Mutational analysis of a minibinder against a CdaR GGDEF-like domain protein

The target was a bacterial protein containing a CdaR GGDEF-like domain, and the sequence used may represent only one domain of it. Its binding site was a largely helical surface on which arginines bordered a small hydrophobic patch.

Target sequence: MGRFTTRRRRATTDGPETRRELSSQLRAALPPRFEAVGEALVSGSGTVPACEVAGALLARDGLSLEEALDRLSTTTRLVLDTDPAFTDTRALTVAWSEAVLGYLHGLSCDDPLTGLASLAHLRSRVSDAYRGEDRTGASVSESHALVVVAAPPWPDAASGSDDVLTRAMRTAQLGDTARSVFPGTETIGHVAPGRVVVLAGRDDRIGRRVGLLRRMLDGDAHPHVRVWIEGLPESDEAAGRLLDELARV

Starting minibinder, 90 residues: MKSKNEEKVEEFKELLKKKLKEKGFDPDDIEKLIEIIERNEGDPDKAFDAIIEFLKRAGVLSPEIVRLLIEFEDEDLIKAIIEVLEEILE

The predicted pose of the binder on its target:
């Protein structure tokens, strides 16, 4: 640095005074969930905890680790014109992984009221309904329906473990959303990757529940998810074939 | 003498107000939502879509809110939500 140009730049004041707030234009350009990371990058402090929060939130949003790291890279390049620091990358990765594994452990391990049934379990509950027709006097085809939630096939990705975890998490999130809409005794089964089926009673609110479920699932995390009501046939045998057809992706 | 439905509508309004105050809100986002609802007055489905998107982004779609959303028709809910949003802006 030259003598005259150095005198025009006050080195002691440039450091504190060159620290900048995130502009509204830049804030609008950041990927979703990265506003706090952007602020931390600008201020030069708190990037690790901000990345931890972002990683956990992105896991709950259903993003793969690769997508989450892409957003971190985009954010860091927008704010600092550099690649992310290893410590920030590590923080986001660990938080994402812990959130996914914790979520999946909560579903699989030990809460039968919040867990999803297997196809075999759902099939058994459907058969129970048909066996109960004589005692209830009500036809299953009139008293029950299947509510189907189907995501399109997710793109084939490398066979990395995070892609498997992301697919499991996304299927579980479809089921969790279905449980919030069908919180009672309805059996909710995961019958295939990205496909969840609810054995629901036909009350006067079933159309309302399906409409709300459809709206809750519409968005970036679950693009192009379809939700519909599938009628149950007159016989248990035909219902089994219907469930097998719904399980074929 | 309040009907069962009117009591449930008031329960929904109070819970929604509480959740929005707890989570915080941007008055500009609320004004934009009200404009969208008014612009789509003849199309309750579009108004309700905008409402659900707002509630998702605000983080207020708790199990209690979802249960109450199931119990009402779209038009009754839209009216109640407008009342809450206008009250919060005051």
């Amino acid at each position: 640095m030259g003598r005259f140009t150095t005198r025009r730049r006050r080195a002691t004041t440039d450091g504190p005074e060159t620290r900048r707030e995130l502009s509204s234009q830049l804030r609008a350009a950041l990927p979703p969930r990265f506003e706090a990371v952007g602020e931390a990058l600008v201020s030069g402090s708190g990037t690790v905890p901000a990345c931890e929060v972002a990683g956990a939130l992105l896991a709950r949003d259903g993003l793969s680790l690769e997508e989450a790291l892409d957003r971190l890279s985009t954010t860091t390049r927008l704010v600092l014109d550099t690649d992310p620091a290893f410590t920030d990358t590590r923080a986001l990765t660990v938080a994402w992984s812990e959130a996914v594994l914790g979520y999946l452990h909560g579903l699989s391990c030990d809460d039968p009221l919040t867990g999803l049934a297997s196809l075999a379990h759902l099939r058994s509950r459907v058969s129970d309904a048909y066996r109960g027709e004589d005692r209830t006097g009500a036809s299953v085809s009139e008293s029950h329906a299947l509510v189907v939630v189907a995501a399109p096939p997710w793109p084939d990705a490398a066979s990395g473990s995070d892609d498997v975890l992301t697919r499991a998490m996304r299927t579980a999130q479809l089921g969790d959303t279905a449980r919030s809409v069908f919180p009672g005794t309805e059996t909710i089964g995961h019958v295939a990757p990205g496909r969840v089926v609810v054995l629901a009673g036909r009350d006067d609110r079933i159309g309302r529940r399906v409409g709300l479920l459809r709206r809750m699932l519409d968005g970036d995390a679950h693009p192009h998810v379809r939700v519909w009501i599938e009628g149950l046939p007159e016989s248990d045998e035909a219902a089994g074939r219907l469930l097998d057809e719904l399980a074929r992706v | 003498m309040k009907s069962k439905n009117e009591e449930k509508v008031e329960e929904f309004k109070e819970l929604l107000k509480k959740k929005l105050k707890e989570k915080g809100f941007d008055p500009d986002d609320i004004e934009k939502l009200i404009e969208i609802i008014e612009r789509n007055e003849g199309d309750p489905d579009k108004a309700f879509d905008a409402i659900i998107e707002f509630l998702k982004r605000a983080g207020v779609l708790s199990p209690e809110i979802v249960r109450l959303l199931i119990e009402f028709e779209d038009e009754d809910l839209i009216k109640a939500i407008i009342e809450v949003l206008e009250e919060i802006l005051e």

All structures and changes in binding described here were computed rather than measured at the bench. Each design was made from, and compared with, the best one so far, called the reference.

In the starting complex, binder helices 3 and 4 covered the target's hydrophobic V181, L212 and M216 with I52, V66, L69 and I70. Around this patch, the binder's acids formed salt bridges with the target's arginines: D45 and D49 with R215, E73 with R205, and D74 with R208.

1. K19->E + E31->R + I52->V was predicted to stabilize the complex and became the reference. Binder positions 19 and 31, in helices 1 and 2, had no persistent contact with the target before or after. In helix 3, I52 had rested against the target's L212 and R215, and valine kept both while adding M216. Being one carbon smaller but still β-branched, valine may have let the helix settle more closely, although its effect was not separated from those of the charge reversals.

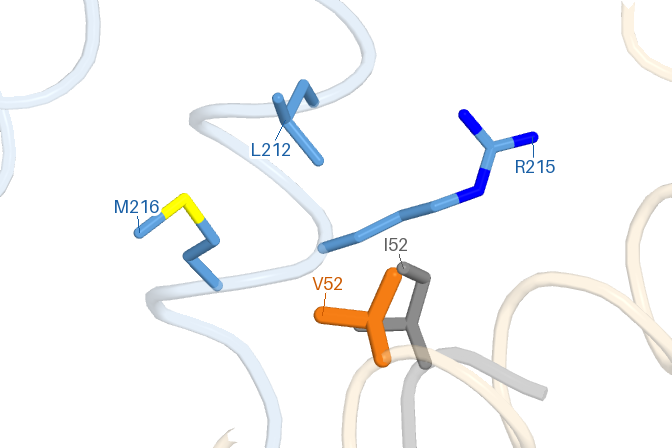
I52->V beside target L212, R215 and M216, with the old side chain in gray, the new one in orange and target residues in blue. Throughout, dashed lines are the polar contacts of just the one model drawn; the discussion ignores those that don't recur across predictions.

2. E53->A + L61->A + E71->M + E73->I was strongly disfavored by the calculation, which found no reliable binding geometry. In the reference, the binder's loop residues L61 and E73 had lain against target M216 and paired with R205, respectively, while E71 in helix 4 had a backbone hydrogen bond with R205. Trimming a hydrophobic side chain and removing acids opposite a basic site could both have contributed.

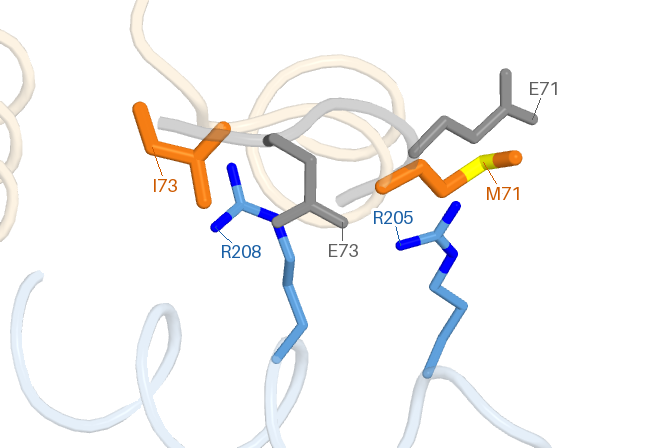
E73->I and E71->M, superimposed on the reference pose, with target R205 and R208.

3. D45->L + E73->D + L77->A was expected to give a much weaker binder. Position 45 in helix 3 exchanged its salt bridge with target R215 for packing against R208. The shorter D73 still paired with R205, and position 77 in helix 5 still only grazed R208. Elsewhere, binder E53 gained a salt bridge with R215, but F48 lost its contact with that arginine, K56 its hydrogen bond to M216, and L61 its packing on M216. Loss of the D45 charge was a plausible, though unproven, cause.

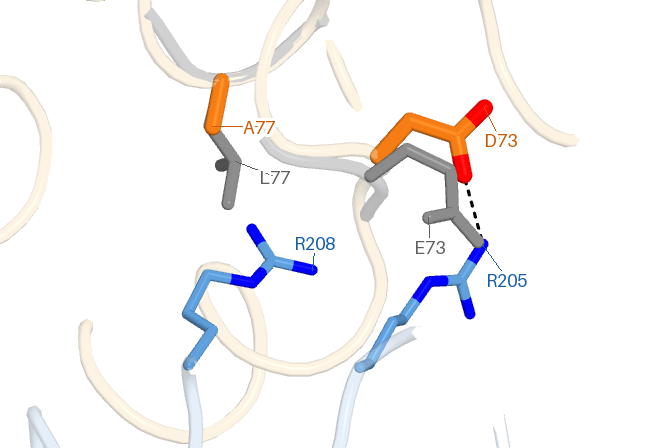
E73->D and L77->A near target R205 and R208, with the reference binder superimposed on the new pose.

4. D45->Q + D49->F + E73->K + L77->D was predicted to be severely damaging, and the binder could not be placed with confidence. The mutations removed the acids paired with target R215 and put a positive lysine where E73 had met R205. The new aspartate at peripheral position 77 evidently did not compensate, suggesting that the placement of negative charge mattered.

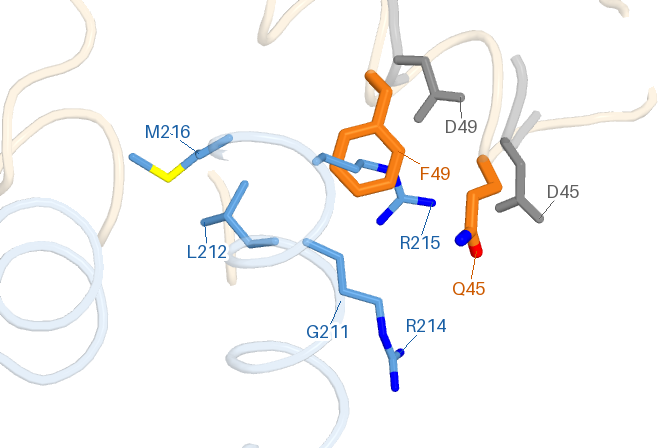
D49->F and D45->Q, superimposed on the reference pose, near target L212, R214, R215 and M216.

5. D45->W + F72->Y + L77->A was predicted to destabilize the complex greatly. Tryptophan lay against target R208 instead of pairing with R215, loop residue 72 traded its backbone hydrogen bond with R208 for a glancing contact with R205, and A77 had no lasting contact. The binder shifted, bringing V66 against target S180 but losing the F48 contact with R215 and the hydrogen bonds from K56 to M216 and L69 to R208. As in designs 3 and 4, positions 45 and 77 changed together, so their effects could not be separated.

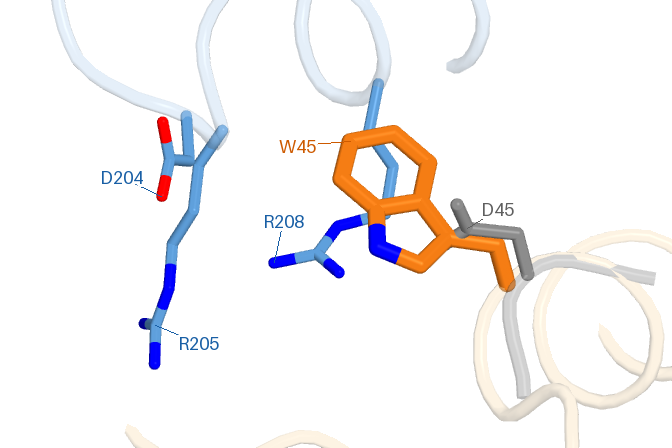
D45->W near target D204, R205 and R208, with the reference binder superimposed on the new pose.

6. For D49->W + K56->R + E73->Y, the expectation was a far weaker binder, and no dependable pose emerged. Neutral aromatic rings replaced the acids that had paired with target R215 and R205. In helix 3, a broader guanidinium group replaced the amine of K56, a residue that had hydrogen-bonded to the backbone of target M216 and D218. Lost charge pairing, added bulk or both may have been responsible.

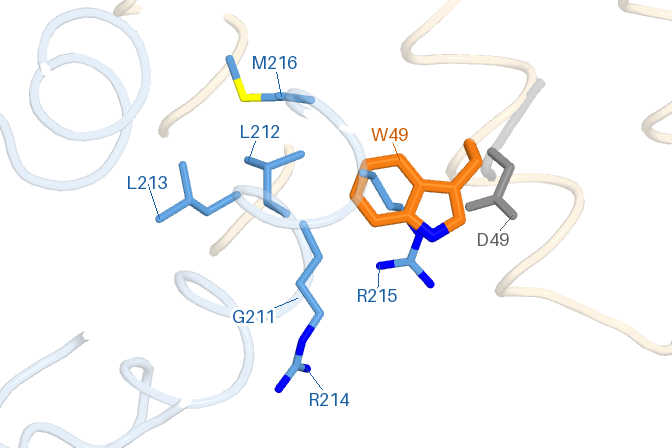
D49->W, superimposed on the reference pose, beside target residues G211 through M216.

7. F48->M was favored by the calculation and was carried into the reference. The phenylalanine in helix 3 had pressed against target R215, whereas methionine only brushed it, so the contacts alone did not explain the gain. A flexible side chain may have fitted the space beside the arginine more easily than a rigid ring.

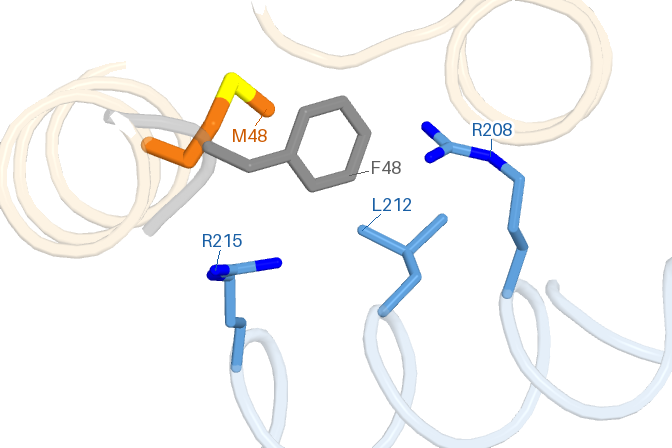
F48->M with target R208, L212 and R215.

8. L69->E + E71->Y + F72->W was predicted to be highly damaging, leaving the binding mode uncertain. These residues, at the end of helix 4 and in the following loop, had made backbone hydrogen bonds with target R205 and R208, and L69 had also covered L212. A carboxylate is costly to bury against leucine, and the larger rings may also have displaced the binder's backbone.

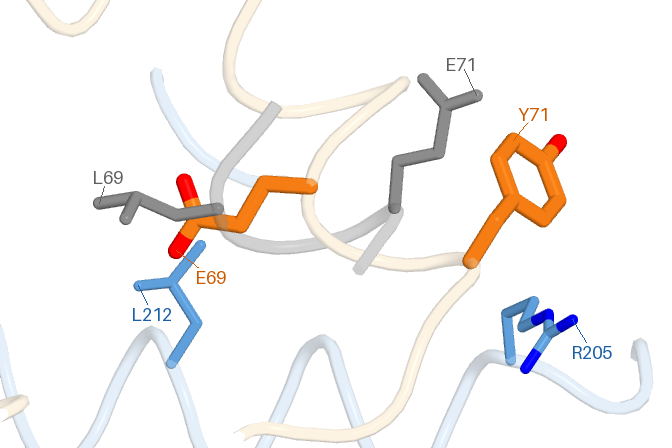
L69->E and E71->Y with target R205 and L212.

9. L61->Q + L69->K + D74->E was heavily disfavored by the calculation and gave no trustworthy pose. Polar side chains replaced the leucines that had contacted target M216 and L212, and the helix 5 acid paired with R208 was lengthened. Together with design 8, this suggested that position 69 suited neither charge, although other mutations accompanied it each time.

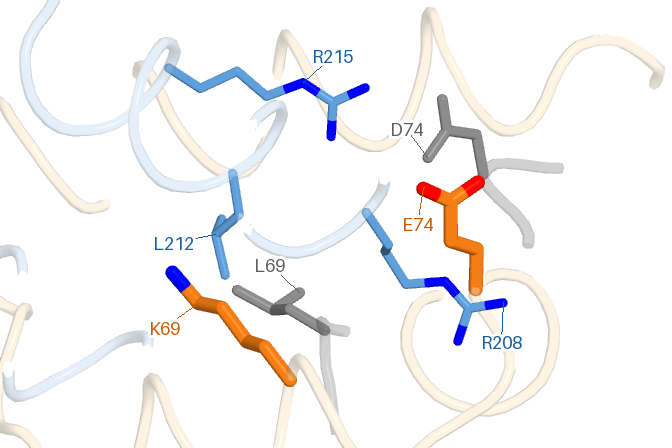
L69->K and D74->E with target R208, L212 and R215.

10. V52->F + R57->L + D74->E was expected to bind much more weakly. F52 touched the same target residues as valine had, and L57 in helix 3 replaced a like-charge approach to target R33 with packing against F4. However, the binder shifted, and E74 paired with R215 instead of R208. Binder E73 lost its salt bridge with R205, E71 formed one in place of its backbone hydrogen bond, and K56 bonded to the backbone of R215 instead of M216. The bulkier ring or the longer acid may have pushed the interface out of register.

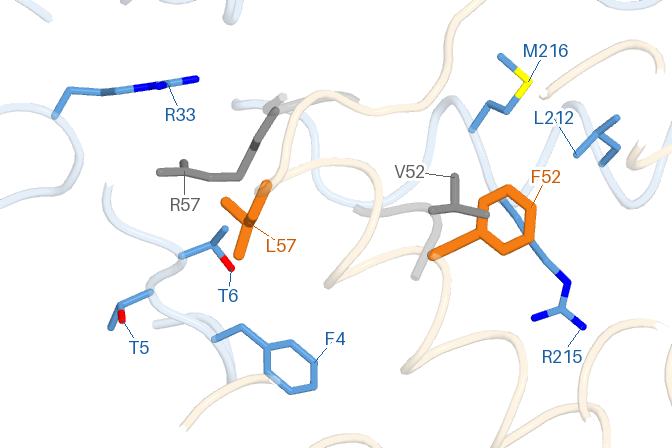
V52->F and R57->L with target F4, R33, L212, R215 and M216.

11. D49->E + E53->Q + L69->V + E71->F was predicted to destabilize the complex. E49 lost the salt bridge with target R215 and lay near the similarly charged D218, while F71 lost the backbone hydrogen bond with R205. V69 preserved the contacts of leucine, and Q53 in helix 3, where glutamate had only skimmed D218, gained hydrogen bonds to the backbone of R215 and D218. These additions apparently did not offset the other changes.

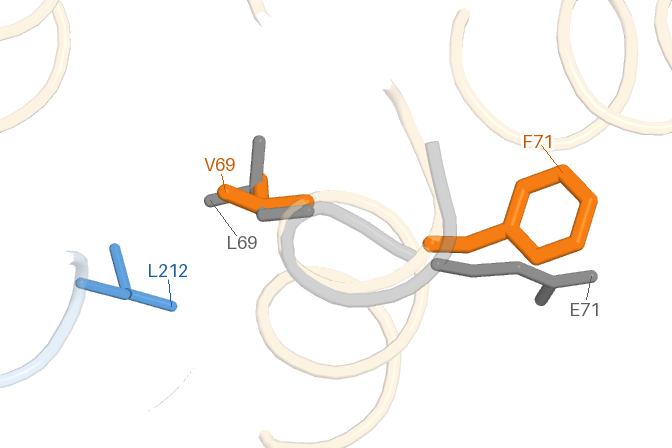
L69->V and E71->F with target L212.

12. R57->K was predicted to be tolerated, with essentially no change, and was not retained. Arginine had approached the target's positive R33, whereas lysine made no persistent contact. Any repulsion relieved at this position was therefore probably small.

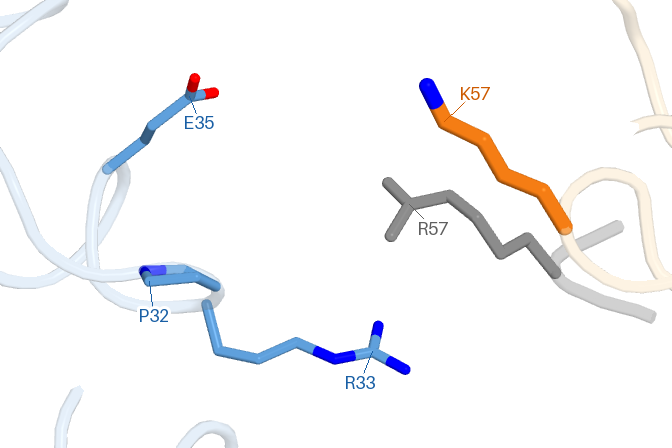
R57->K with target P32, R33 and E35.

13. M1->S + S3->A + V66->I + F72->L was predicted to be advantageous and became the reference. Positions 1 and 3, at the binder's N terminus, remained without stable target contacts. In helix 4, V66 had touched target V181 and M216, whereas the larger isoleucine lay against S180. L72 kept the hydrogen bond with R208, consistent with a backbone interaction needing no aromatic ring. A better fit at 66 or 72 was plausible, but no mutation was tested alone.

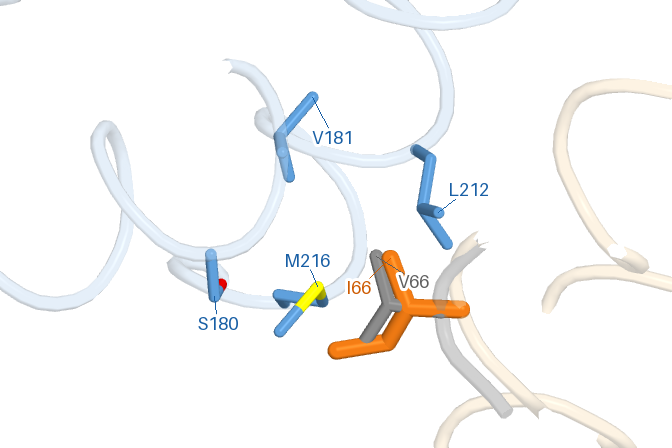
V66->I with target S180, V181, L212 and M216.

14. D49->S was neither favored nor disfavored by the calculation, and the reference kept its aspartate. Serine made only slight contact with target R215 in place of the salt bridge, and binder R57 came near target R33. This bridge thus appeared dispensable, perhaps because binder D45 also paired with R215. Loss of the D49 charge alone was therefore unlikely to explain designs 4 and 6.

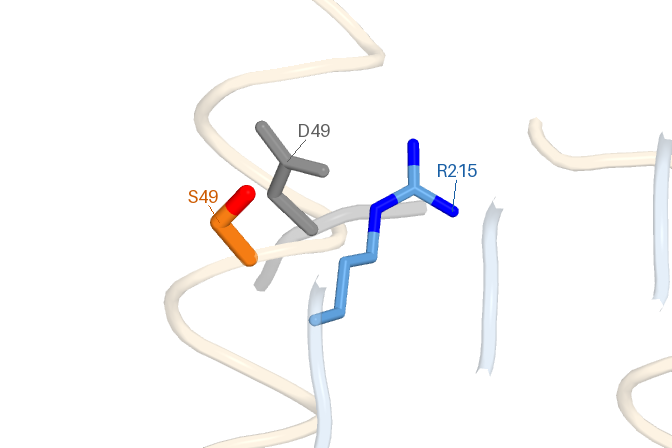
D49->S with target R215.

15. L55->M left the predicted stability of the complex about the same and was not adopted. Neither side chain at this helix 3 position engaged the target consistently, so the exchange of similar hydrophobic residues presumably had little influence on the interface.

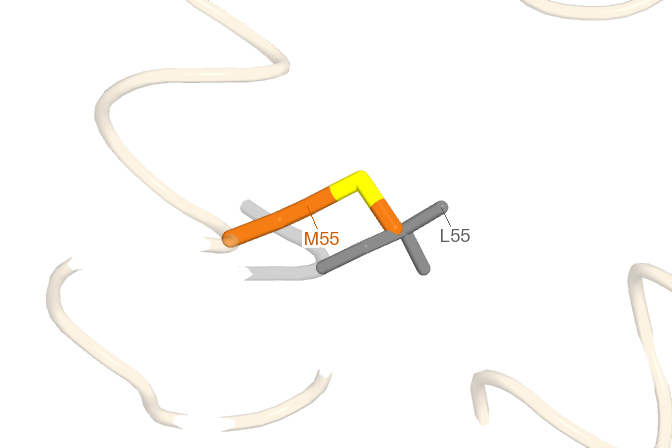
L55->M in the binder, with no target residue near enough to be shown.

Design 13 was the best overall and was expected to be a far stronger binder than the starting protein, with a confidently predicted interface. It carried M1->S + S3->A + K19->E + E31->R + F48->M + I52->V + V66->I + F72->L.

Final sequence: SKAKNEEKVEEFKELLKKELKEKGFDPDDIRKLIEIIERNEGDPDKAMDAIVEFLKRAGVLSPEIIRLLIELEDEDLIKAIIEVLEEILE

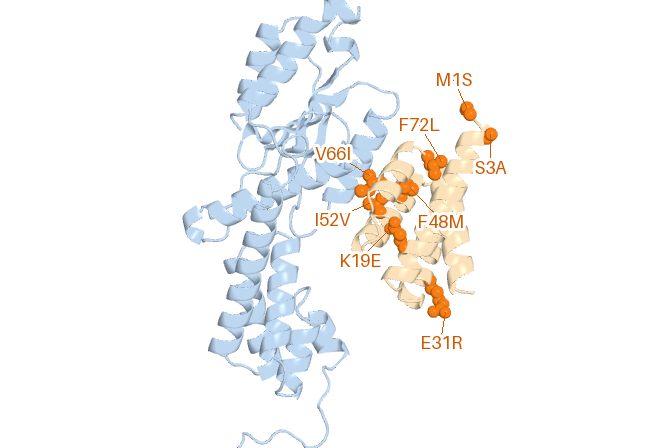
The final complex, with the target in pale blue, the binder in pale orange and side chains that differ from the start as orange spheres.

For this target, the predictions favored a compact aliphatic center. Binder V52, L61, L69 and I70 covered the target's L212 and M216, with I66 alongside at S180. Methionine was preferred to phenylalanine at 48, the only gain traced to a single mutation. Around the center, binder D45, E73 and D74 supplied acids for target R215, R205 and R208, respectively, while residues 69 to 72 made backbone hydrogen bonds with R205 and R208, and K56 reached the backbone of M216 and D218. Serine at 49, methionine at 55 and lysine at 57 were tolerated.

The predictions disfavored designs that removed the acid at 45 or 73, lengthened it at 74, charged position 69, made position 61 small or polar, or placed a large ring at 52 or 71. Because these mutations all came in combinations, they argued for a general pattern rather than strict rules: modest hydrophobic side chains over the patch, bordered by acids placed to meet the target's arginines.